The starting design was a 69-residue minibinder modelled against NrdR, a transcriptional repressor from Chloroflexota. Its second helix lay across a largely hydrophobic surface of the target, with the first helix alongside.

Target: MNCPECNNDSNKVIESRESSNSIRRRRECISCNERFTTYEKIHITSITVVKRDWSKQDFSIEKLERSIRIACAKRPINDLDISKLILDVEKEVNSLNQANVESKKIGEIVINKLKKLDDVSYIRFASVYKDFKNLSYFEDELNDLSKK

Starting binder: GDMTDEELEKMLDKVFEELPKRSPEEVEEIVERVELILEIWDFFIADFSEEIKEKRRKIKEKALEILNQ

Structure prediction before any mutation:
């Protein structure tokens, strides 16, 4: 850890403060007495999604991206905004600092971000995500799209 | 309560039966919605059974046949 002023790699911790996902440390450079703040987080290299049936699968942002982009299909949304949303979802999932994450938690993250991005895309995703219980709902959508 | 594997299989069977009766534009829309349902299912609900994987494959194949006519 190098001092931002003199680049010396020796310092002492003068204060530590924990939060749920990180440790904030106030440090003092041994060489120049410059004080600076560092944040420490556990790096989780792979995250497992726990599905509603309790089965487990590696978190794949690529799989989630496919469903999000299908929900956004034919909408006037900048591709960079969709890509940013996907990165923000991955970032927020990682910030939970958990090796096993319930799919419900990820779904809440996605739903909340889609709602801010585009109402129609949000409705497409949410109607499927929230309403798997109701087969007649899907059948009605199929009939609405396909007949006439 | 989530939809069971059997209920999802029944839905996919209905889709497969309906595809030949639809215009190419309707087929594209139906397949897009089916794929959204299946991608959300796979990510959030459960792994696909081998039967669901096979039915998904058949729907994609049938849709391609119709769209390439």

The binder's Leu36, Ile37, Ile40, Phe43 and Phe44 packed against the target's helices, while the backbone at binder positions 44 and 45 hydrogen-bonded to a target loop at Arg52 and Asp53. All structures and binding outcomes here were computed, and none was measured. Each candidate made swaps in the incumbent, the best binder so far; the residues they touched belong to the target.

The first candidate changed glutamate 26 to arginine and leucine 36 to serine, both in the second helix. Glu26 had grazed the target's Leu145 and Ser146, while Leu36 had packed against Ser67, Ile70, Ala71, Arg124 and Val128. Against the incumbent, predicted binding was inferior. Arg26 hydrogen-bonded to the target's Leu145 backbone, but Ser36 kept only Ile70, suggesting that a small polar side chain left this patch underfilled.

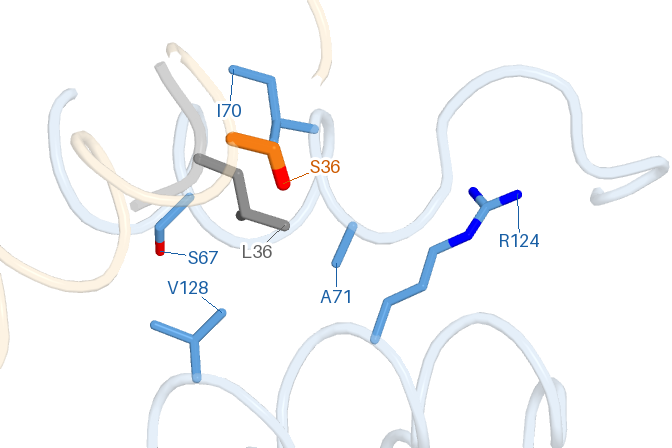
Leucine 36 to serine near the target's Ile70 and Val128, with the old side chain gray, the new one orange and target residues blue. Only one of the repeated predictions is pictured each time, with dashes for its possible hydrogen bonds; the text goes by what most predictions agree on, which may be fewer bonds.

Next came aspartate 2 to valine and aspartate 47 to valine, in loops that had formed salt bridges with the target's Arg52 and Lys51, respectively. Predicted affinity stayed about level. Each valine rested against the same partner, so these bridges seemed dispensable, perhaps because water weakens exposed charge pairs.

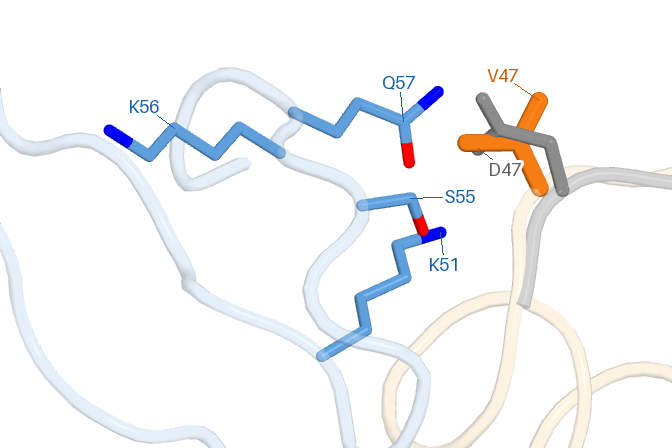
Aspartate 47 to valine beside the target's Lys51 and Gln57.

Isoleucine 40 to arginine and phenylalanine 43 to proline followed. Ile40 had touched the target's Phe125, Val128, Tyr129 and Phe132, and Phe43 had touched Phe59, Lys63, Leu64 and Ile106. With these swaps, the modelled interaction was severely undermined. The binder could not be placed reliably. Burying a charge and putting proline in a helix are both costly, and either could have been responsible.

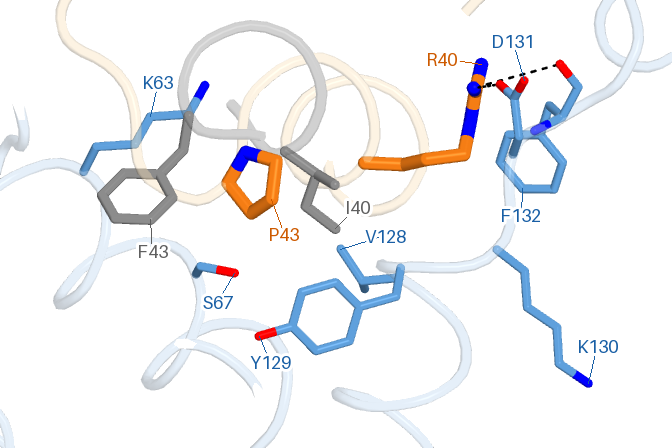
Isoleucine 40 to arginine and phenylalanine 43 to proline near the target's Lys63, Tyr129 and Phe132.

Another candidate paired glutamate 7 to alanine with isoleucine 30 to leucine. Glu7, in the first helix, had no regular partner; Ile30, in the second, had touched the target's Leu142. Computed binding was comparable to the incumbent's. Ala7 stayed free and Leu30 moved onto the target's Phe138, apparently trading one hydrophobic contact for another.

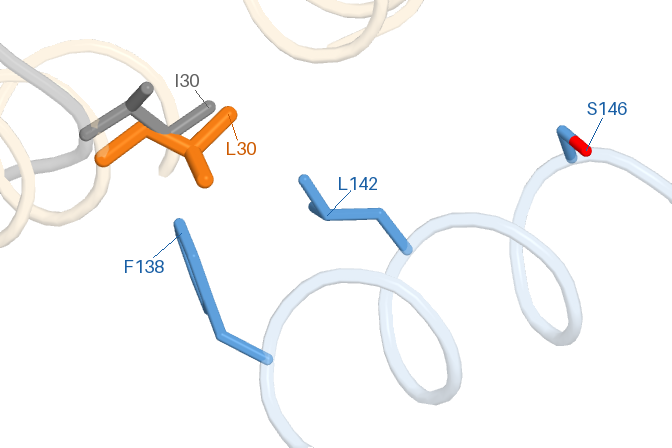
Isoleucine 30 to leucine near the target's Phe138 and Leu142.

Isoleucine 45 to valine came with phenylalanine 48 to leucine. Ile45, ending the second helix, had made backbone hydrogen bonds with the target's Arg52 and Asp53 and packed against Arg52 and Phe132; Phe48, in the following loop, had no lasting contact. Predicted affinity rose, and this candidate became the incumbent. Val45 kept the same partners and Leu48 gained none, leaving the improvement unexplained.

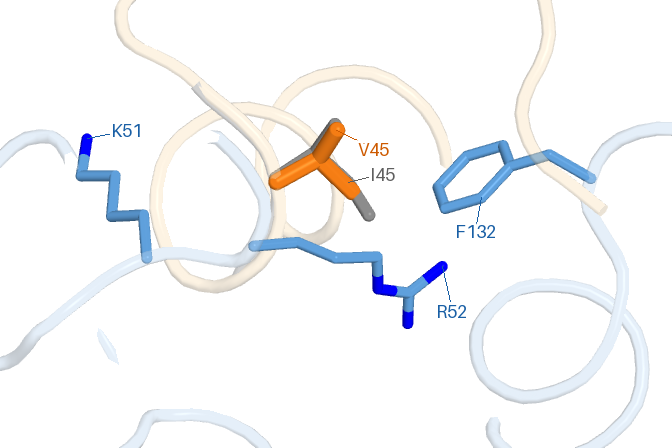
Isoleucine 45 to valine beside the target's Arg52 and Phe132.

The next swaps were leucine 36 to methionine and phenylalanine 43 to tyrosine, at the target's Ile70 and Val128 patch and its Phe59 and Ile106 pocket, respectively. The predicted interaction was greatly weakened. The binder shifted: Met36 lost Val128, and Tyr43 left Phe59 and Ile106 to hydrogen-bond with Gln57. The added hydroxyl may have kept the ring from seating, though methionine could also have contributed.

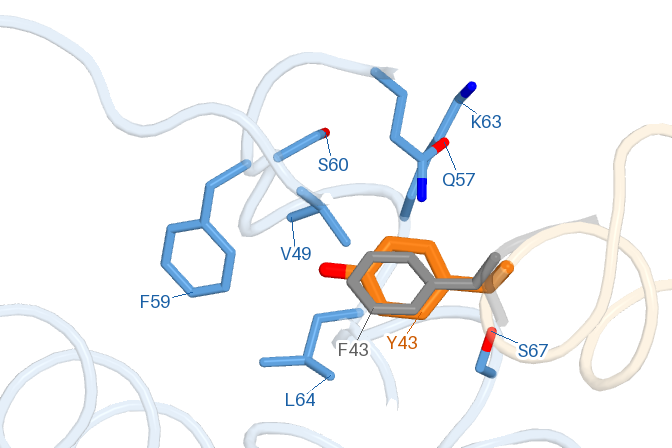
Phenylalanine 43 to tyrosine near the target's Gln57, Phe59 and Leu64.

Leucine 36 to serine was then combined with phenylalanine 43 to tyrosine, again replacing the side chains against the target's Val128 and Phe59. Modelled binding was far inferior to the incumbent's. Ser36 touched only Ile70, and Tyr43 again turned toward Gln57. Serine's earlier pairing had cost less, hinting that tyrosine added a penalty.

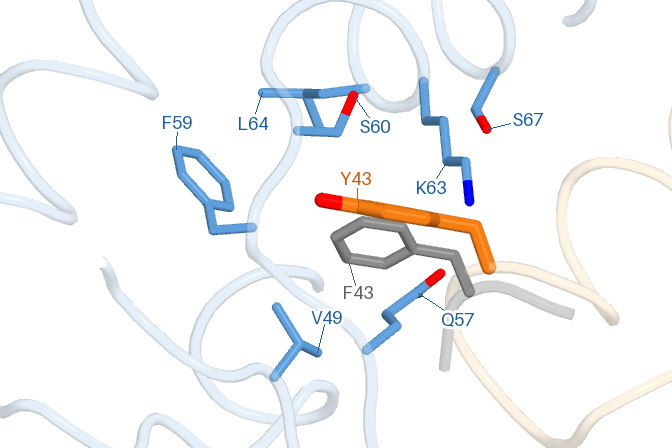
Phenylalanine 43 to tyrosine beside the target's Gln57, Lys63 and Leu64.

Glycine 1 to histidine accompanied isoleucine 30 to methionine. Gly1 had made a backbone hydrogen bond with the target's Lys133, and Ile30 had rested on Leu142. Expected affinity held about steady. His1 only brushed Lys133, while Met30 retained Leu142, suggesting that the terminal bond mattered little and position 30 accepted various hydrophobic shapes.

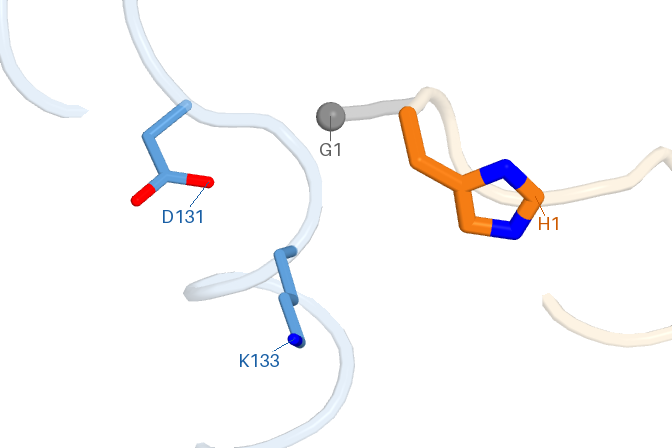
Glycine 1 to histidine near the target's Asp131 and Lys133.

Lysine 10 to tyrosine was tried with leucine 36 to valine. Lys10, in the first helix, had skimmed the target's Glu139; Leu36 had spanned Ser67, Ile70, Arg124 and Val128. The computed interaction was badly undermined. Tyr10 remained marginal, and Val36 reached only Ile70. Valine is hydrophobic but shorter than leucine, so reach probably mattered here.

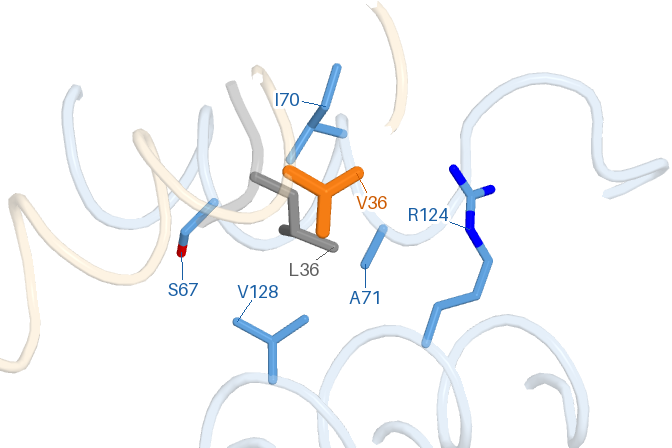
Leucine 36 to valine near the target's Ile70, Arg124 and Val128.

Then came lysine 21 to valine and arginine 33 to glutamate. Lys21, in the first helix, had no consistent partner, and Arg33, in the second, had lain against the target's Phe138. Predicted binding was essentially indistinguishable from the incumbent's. Val21 stayed free, while Glu33 kept Phe138 and formed a salt bridge with Arg124. The binder's Glu28 lost its bridge to Lys74, so the changes may have balanced.

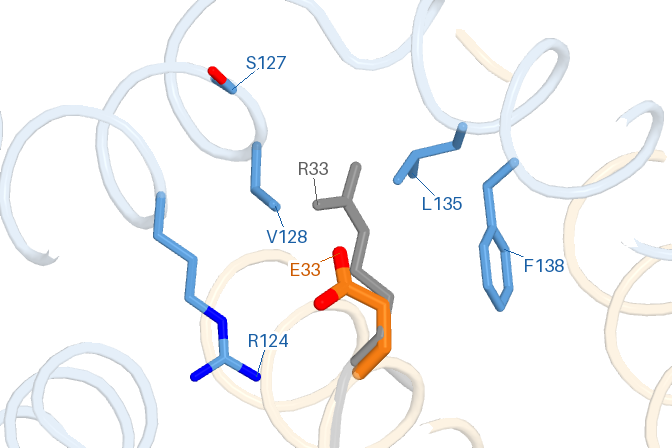
Arginine 33 to glutamate near the target's Arg124 and Phe138.

The following candidate changed aspartate 5 to proline and glutamate 32 to tryptophan. Asp5, early in the first helix, had no steady partner; Glu32, in the second, had only skirted the target's Ile70, Ala73 and Lys74. Modelled affinity rose, making this the incumbent. Trp32 packed against Ile70 and Arg124 and hydrogen-bonded to the Ile70 backbone, plausibly because its indole offers both a broad face and a donor. Pro5 touched nothing consistently but might have steadied the helix's start.

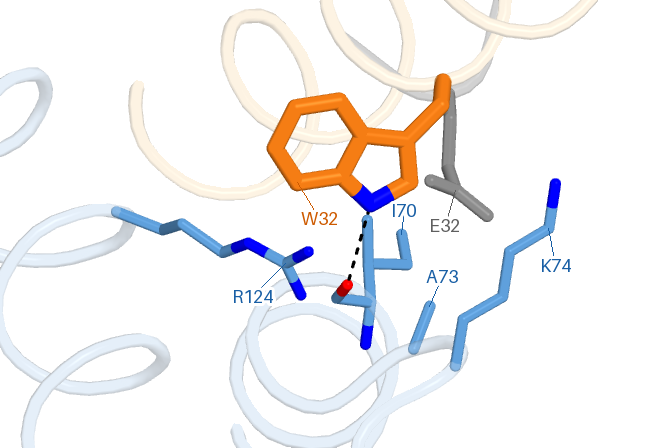
Glutamate 32 to tryptophan near the target's Ile70, Lys74 and Arg124.

Valine 15 to leucine and arginine 33 to tyrosine altered both helices where they had touched the target's Phe138. The predicted interaction was largely undisturbed. Leu15 scarcely reached Phe138, while Tyr33 covered it and Leu135, perhaps offsetting that loss.

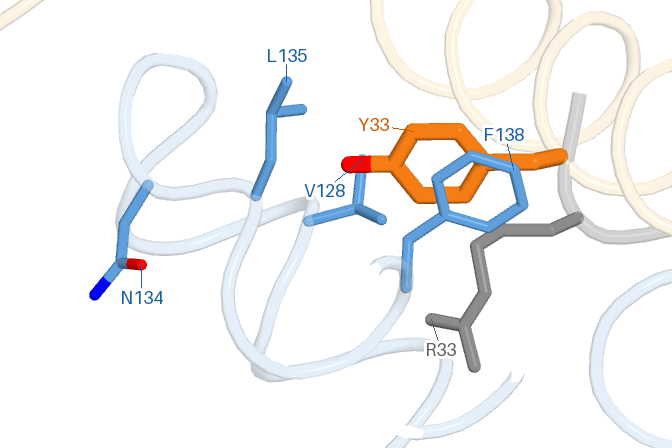
Arginine 33 to tyrosine beside the target's Leu135 and Phe138.

Tryptophan 32 to methionine was paired with leucine 36 to valine. Both old residues had packed against the target's Ile70 and Arg124, with Leu36 also reaching Ala71 and Val128. Computed binding was inferior to the incumbent's. Met32 kept only Arg124, losing the hydrogen bond, and Val36 kept only Ile70 and Val128. Thinner coverage of this shared patch was the likely cause.

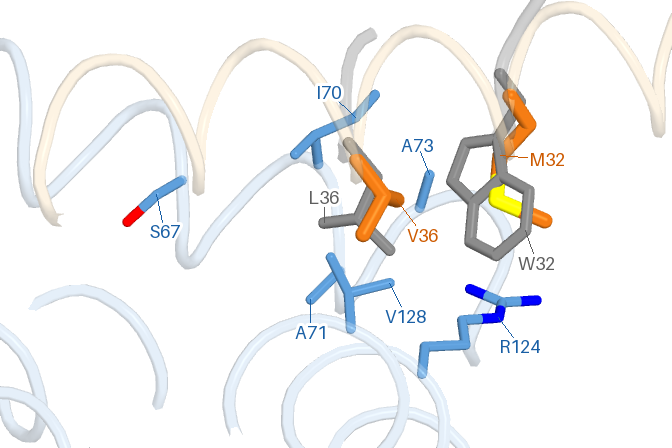
Tryptophan 32 to methionine and leucine 36 to valine near the target's Ile70, Arg124 and Val128.

Glutamate 18 to alanine and glutamate 35 to arginine came next, one in each helix. The glutamates had grazed the target's Ser146 and Ile70, respectively. Predicted affinity remained about level. Ala18 brushed Leu142 and Arg35 leaned on Ile70, suggesting that charge mattered little at these edges.

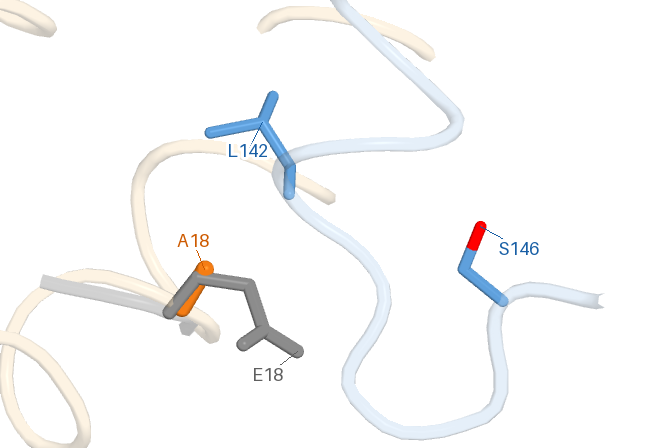
Glutamate 18 to alanine near the target's Leu142 and Ser146.

Another candidate changed phenylalanine 43 to aspartate and phenylalanine 44 to tyrosine. Phe43 had occupied the target's Phe59 pocket, and Phe44 had nestled among Leu64, Ser103, Ile106, Gly107, Phe125 and Tyr129. The modelled interaction was about as strong as before. Asp43 formed a salt bridge with Lys63 and a hydrogen bond with Ser67, while Tyr44 kept its packing except against Leu64. The new polar contacts, or the tyrosine, may have compensated for the missing ring.

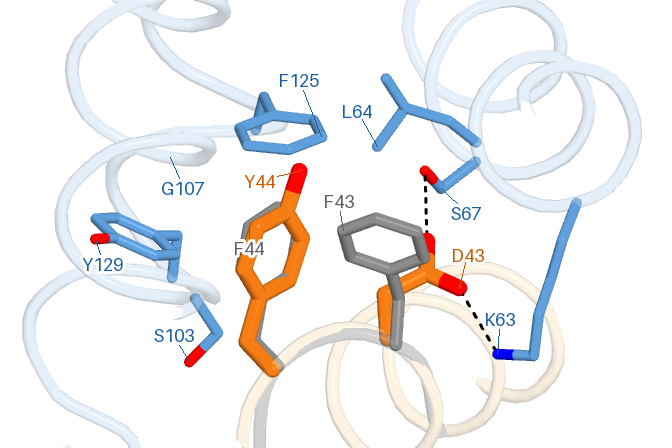
Phenylalanine 43 to aspartate and phenylalanine 44 to tyrosine near the target's Lys63, Ser67 and Tyr129.

Glutamate 39 to alanine was joined by tryptophan 41 to tyrosine, both in the second helix. Glu39 had touched the target's Ser67 and Ile70 and formed a salt bridge with Arg66; Trp41 had rested on Phe132. Predicted binding was superior, and this became the incumbent. Ala39 touched only Ser67, Tyr41 kept Phe132, and the binder's Gly1 gained a backbone hydrogen bond to Phe132. Alanine's preference for helices or a better fit of the smaller ring might have helped, but the contacts offered no clear explanation.

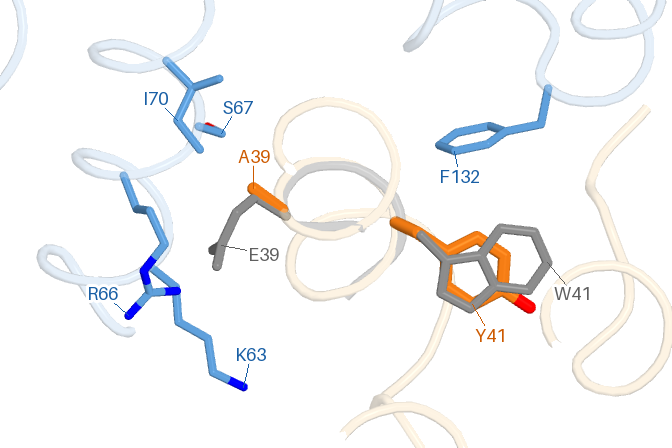
Glutamate 39 to alanine and tryptophan 41 to tyrosine near the target's Arg66, Ser67 and Phe132.

Tyrosine 41 to glutamine and phenylalanine 44 to isoleucine replaced rings that had sat on the target's Phe132 and in its Phe125 and Tyr129 pocket, respectively. Expected affinity fell sharply. Gln41 found no stable partner, and Ile44 kept its backbone bonds but lost Leu64, Ile106, Gly107 and Phe125. One or both sites probably needed an aromatic ring's bulk.

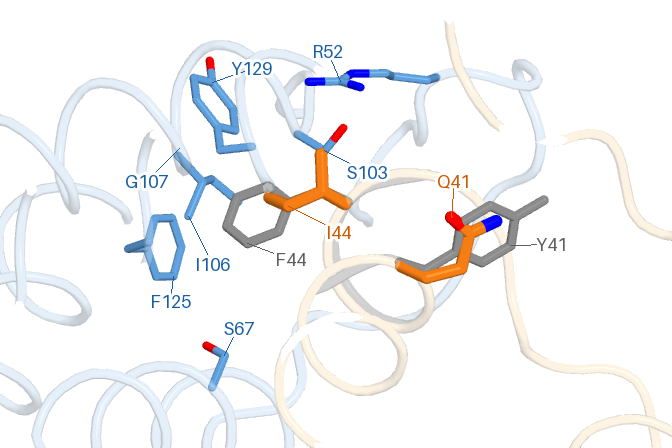
Tyrosine 41 to glutamine and phenylalanine 44 to isoleucine, with the target's Ile106, Phe125 and Tyr129.

Glycine 1 to histidine was then tried with phenylalanine 43 to glutamine. Gly1 had bonded to the backbone of the target's Phe132 and Lys133, and Phe43 had packed against Phe59, Lys63, Leu64 and Ile106. The predicted interaction was undermined. His1 merely packed against Lys133, while Gln43 touched Leu64 and hydrogen-bonded to Ser67. Histidine had been tolerated earlier, so suspicion fell on glutamine, which offered neither phenylalanine's packing nor aspartate's salt bridge.

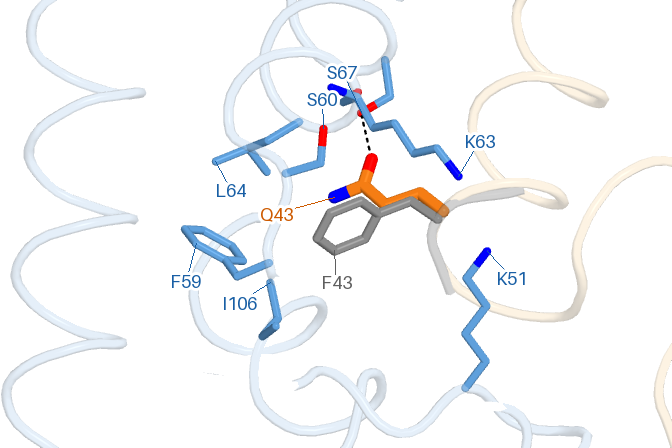
Phenylalanine 43 to glutamine near the target's Phe59, Leu64 and Ser67.

The best design carried Pro5, Trp32, Ala39, Tyr41, Val45 and Leu48, and was predicted, with a confidently modelled interface, to bind far better than the start.

Final binder: GDMTPEELEKMLDKVFEELPKRSPEEVEEIVWRVELILAIYDFFVADLSEEIKEKRRKIKEKALEILNQ

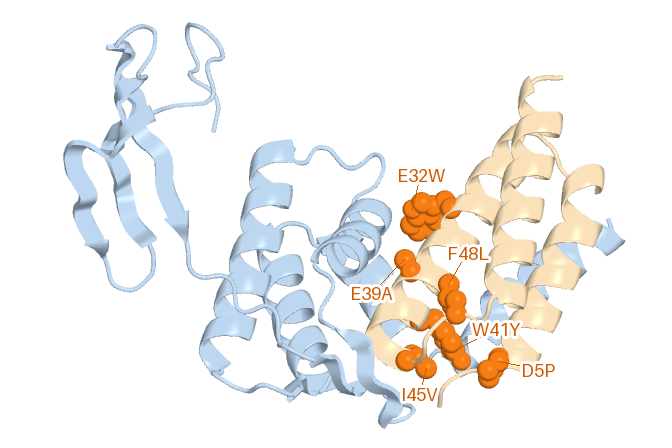
The final complex, with the target pale blue, the binder pale orange and the changed side chains as orange spheres.

The predictions favored a binder whose second helix carried the interface: tryptophan at 32 and leucine at 36 over the target's Ile70 and Arg124, hydrophobic residues at 37 and 40 against Val128 and Phe132, and aromatic rings at 41 and 44, with the backbone at 44 and 45 bonded to the target's Arg52 loop. Position 43 suited phenylalanine, although aspartate was tolerated alongside Tyr44. Small side chains sufficed at 39 and 45, and several peripheral salt bridges appeared optional.

Since swaps came in pairs, individual blame remained uncertain, but the predictions argued against serine, valine or methionine at 36; tyrosine, glutamine or proline at 43; arginine at 40; and removing the rings at 41 and 44 together.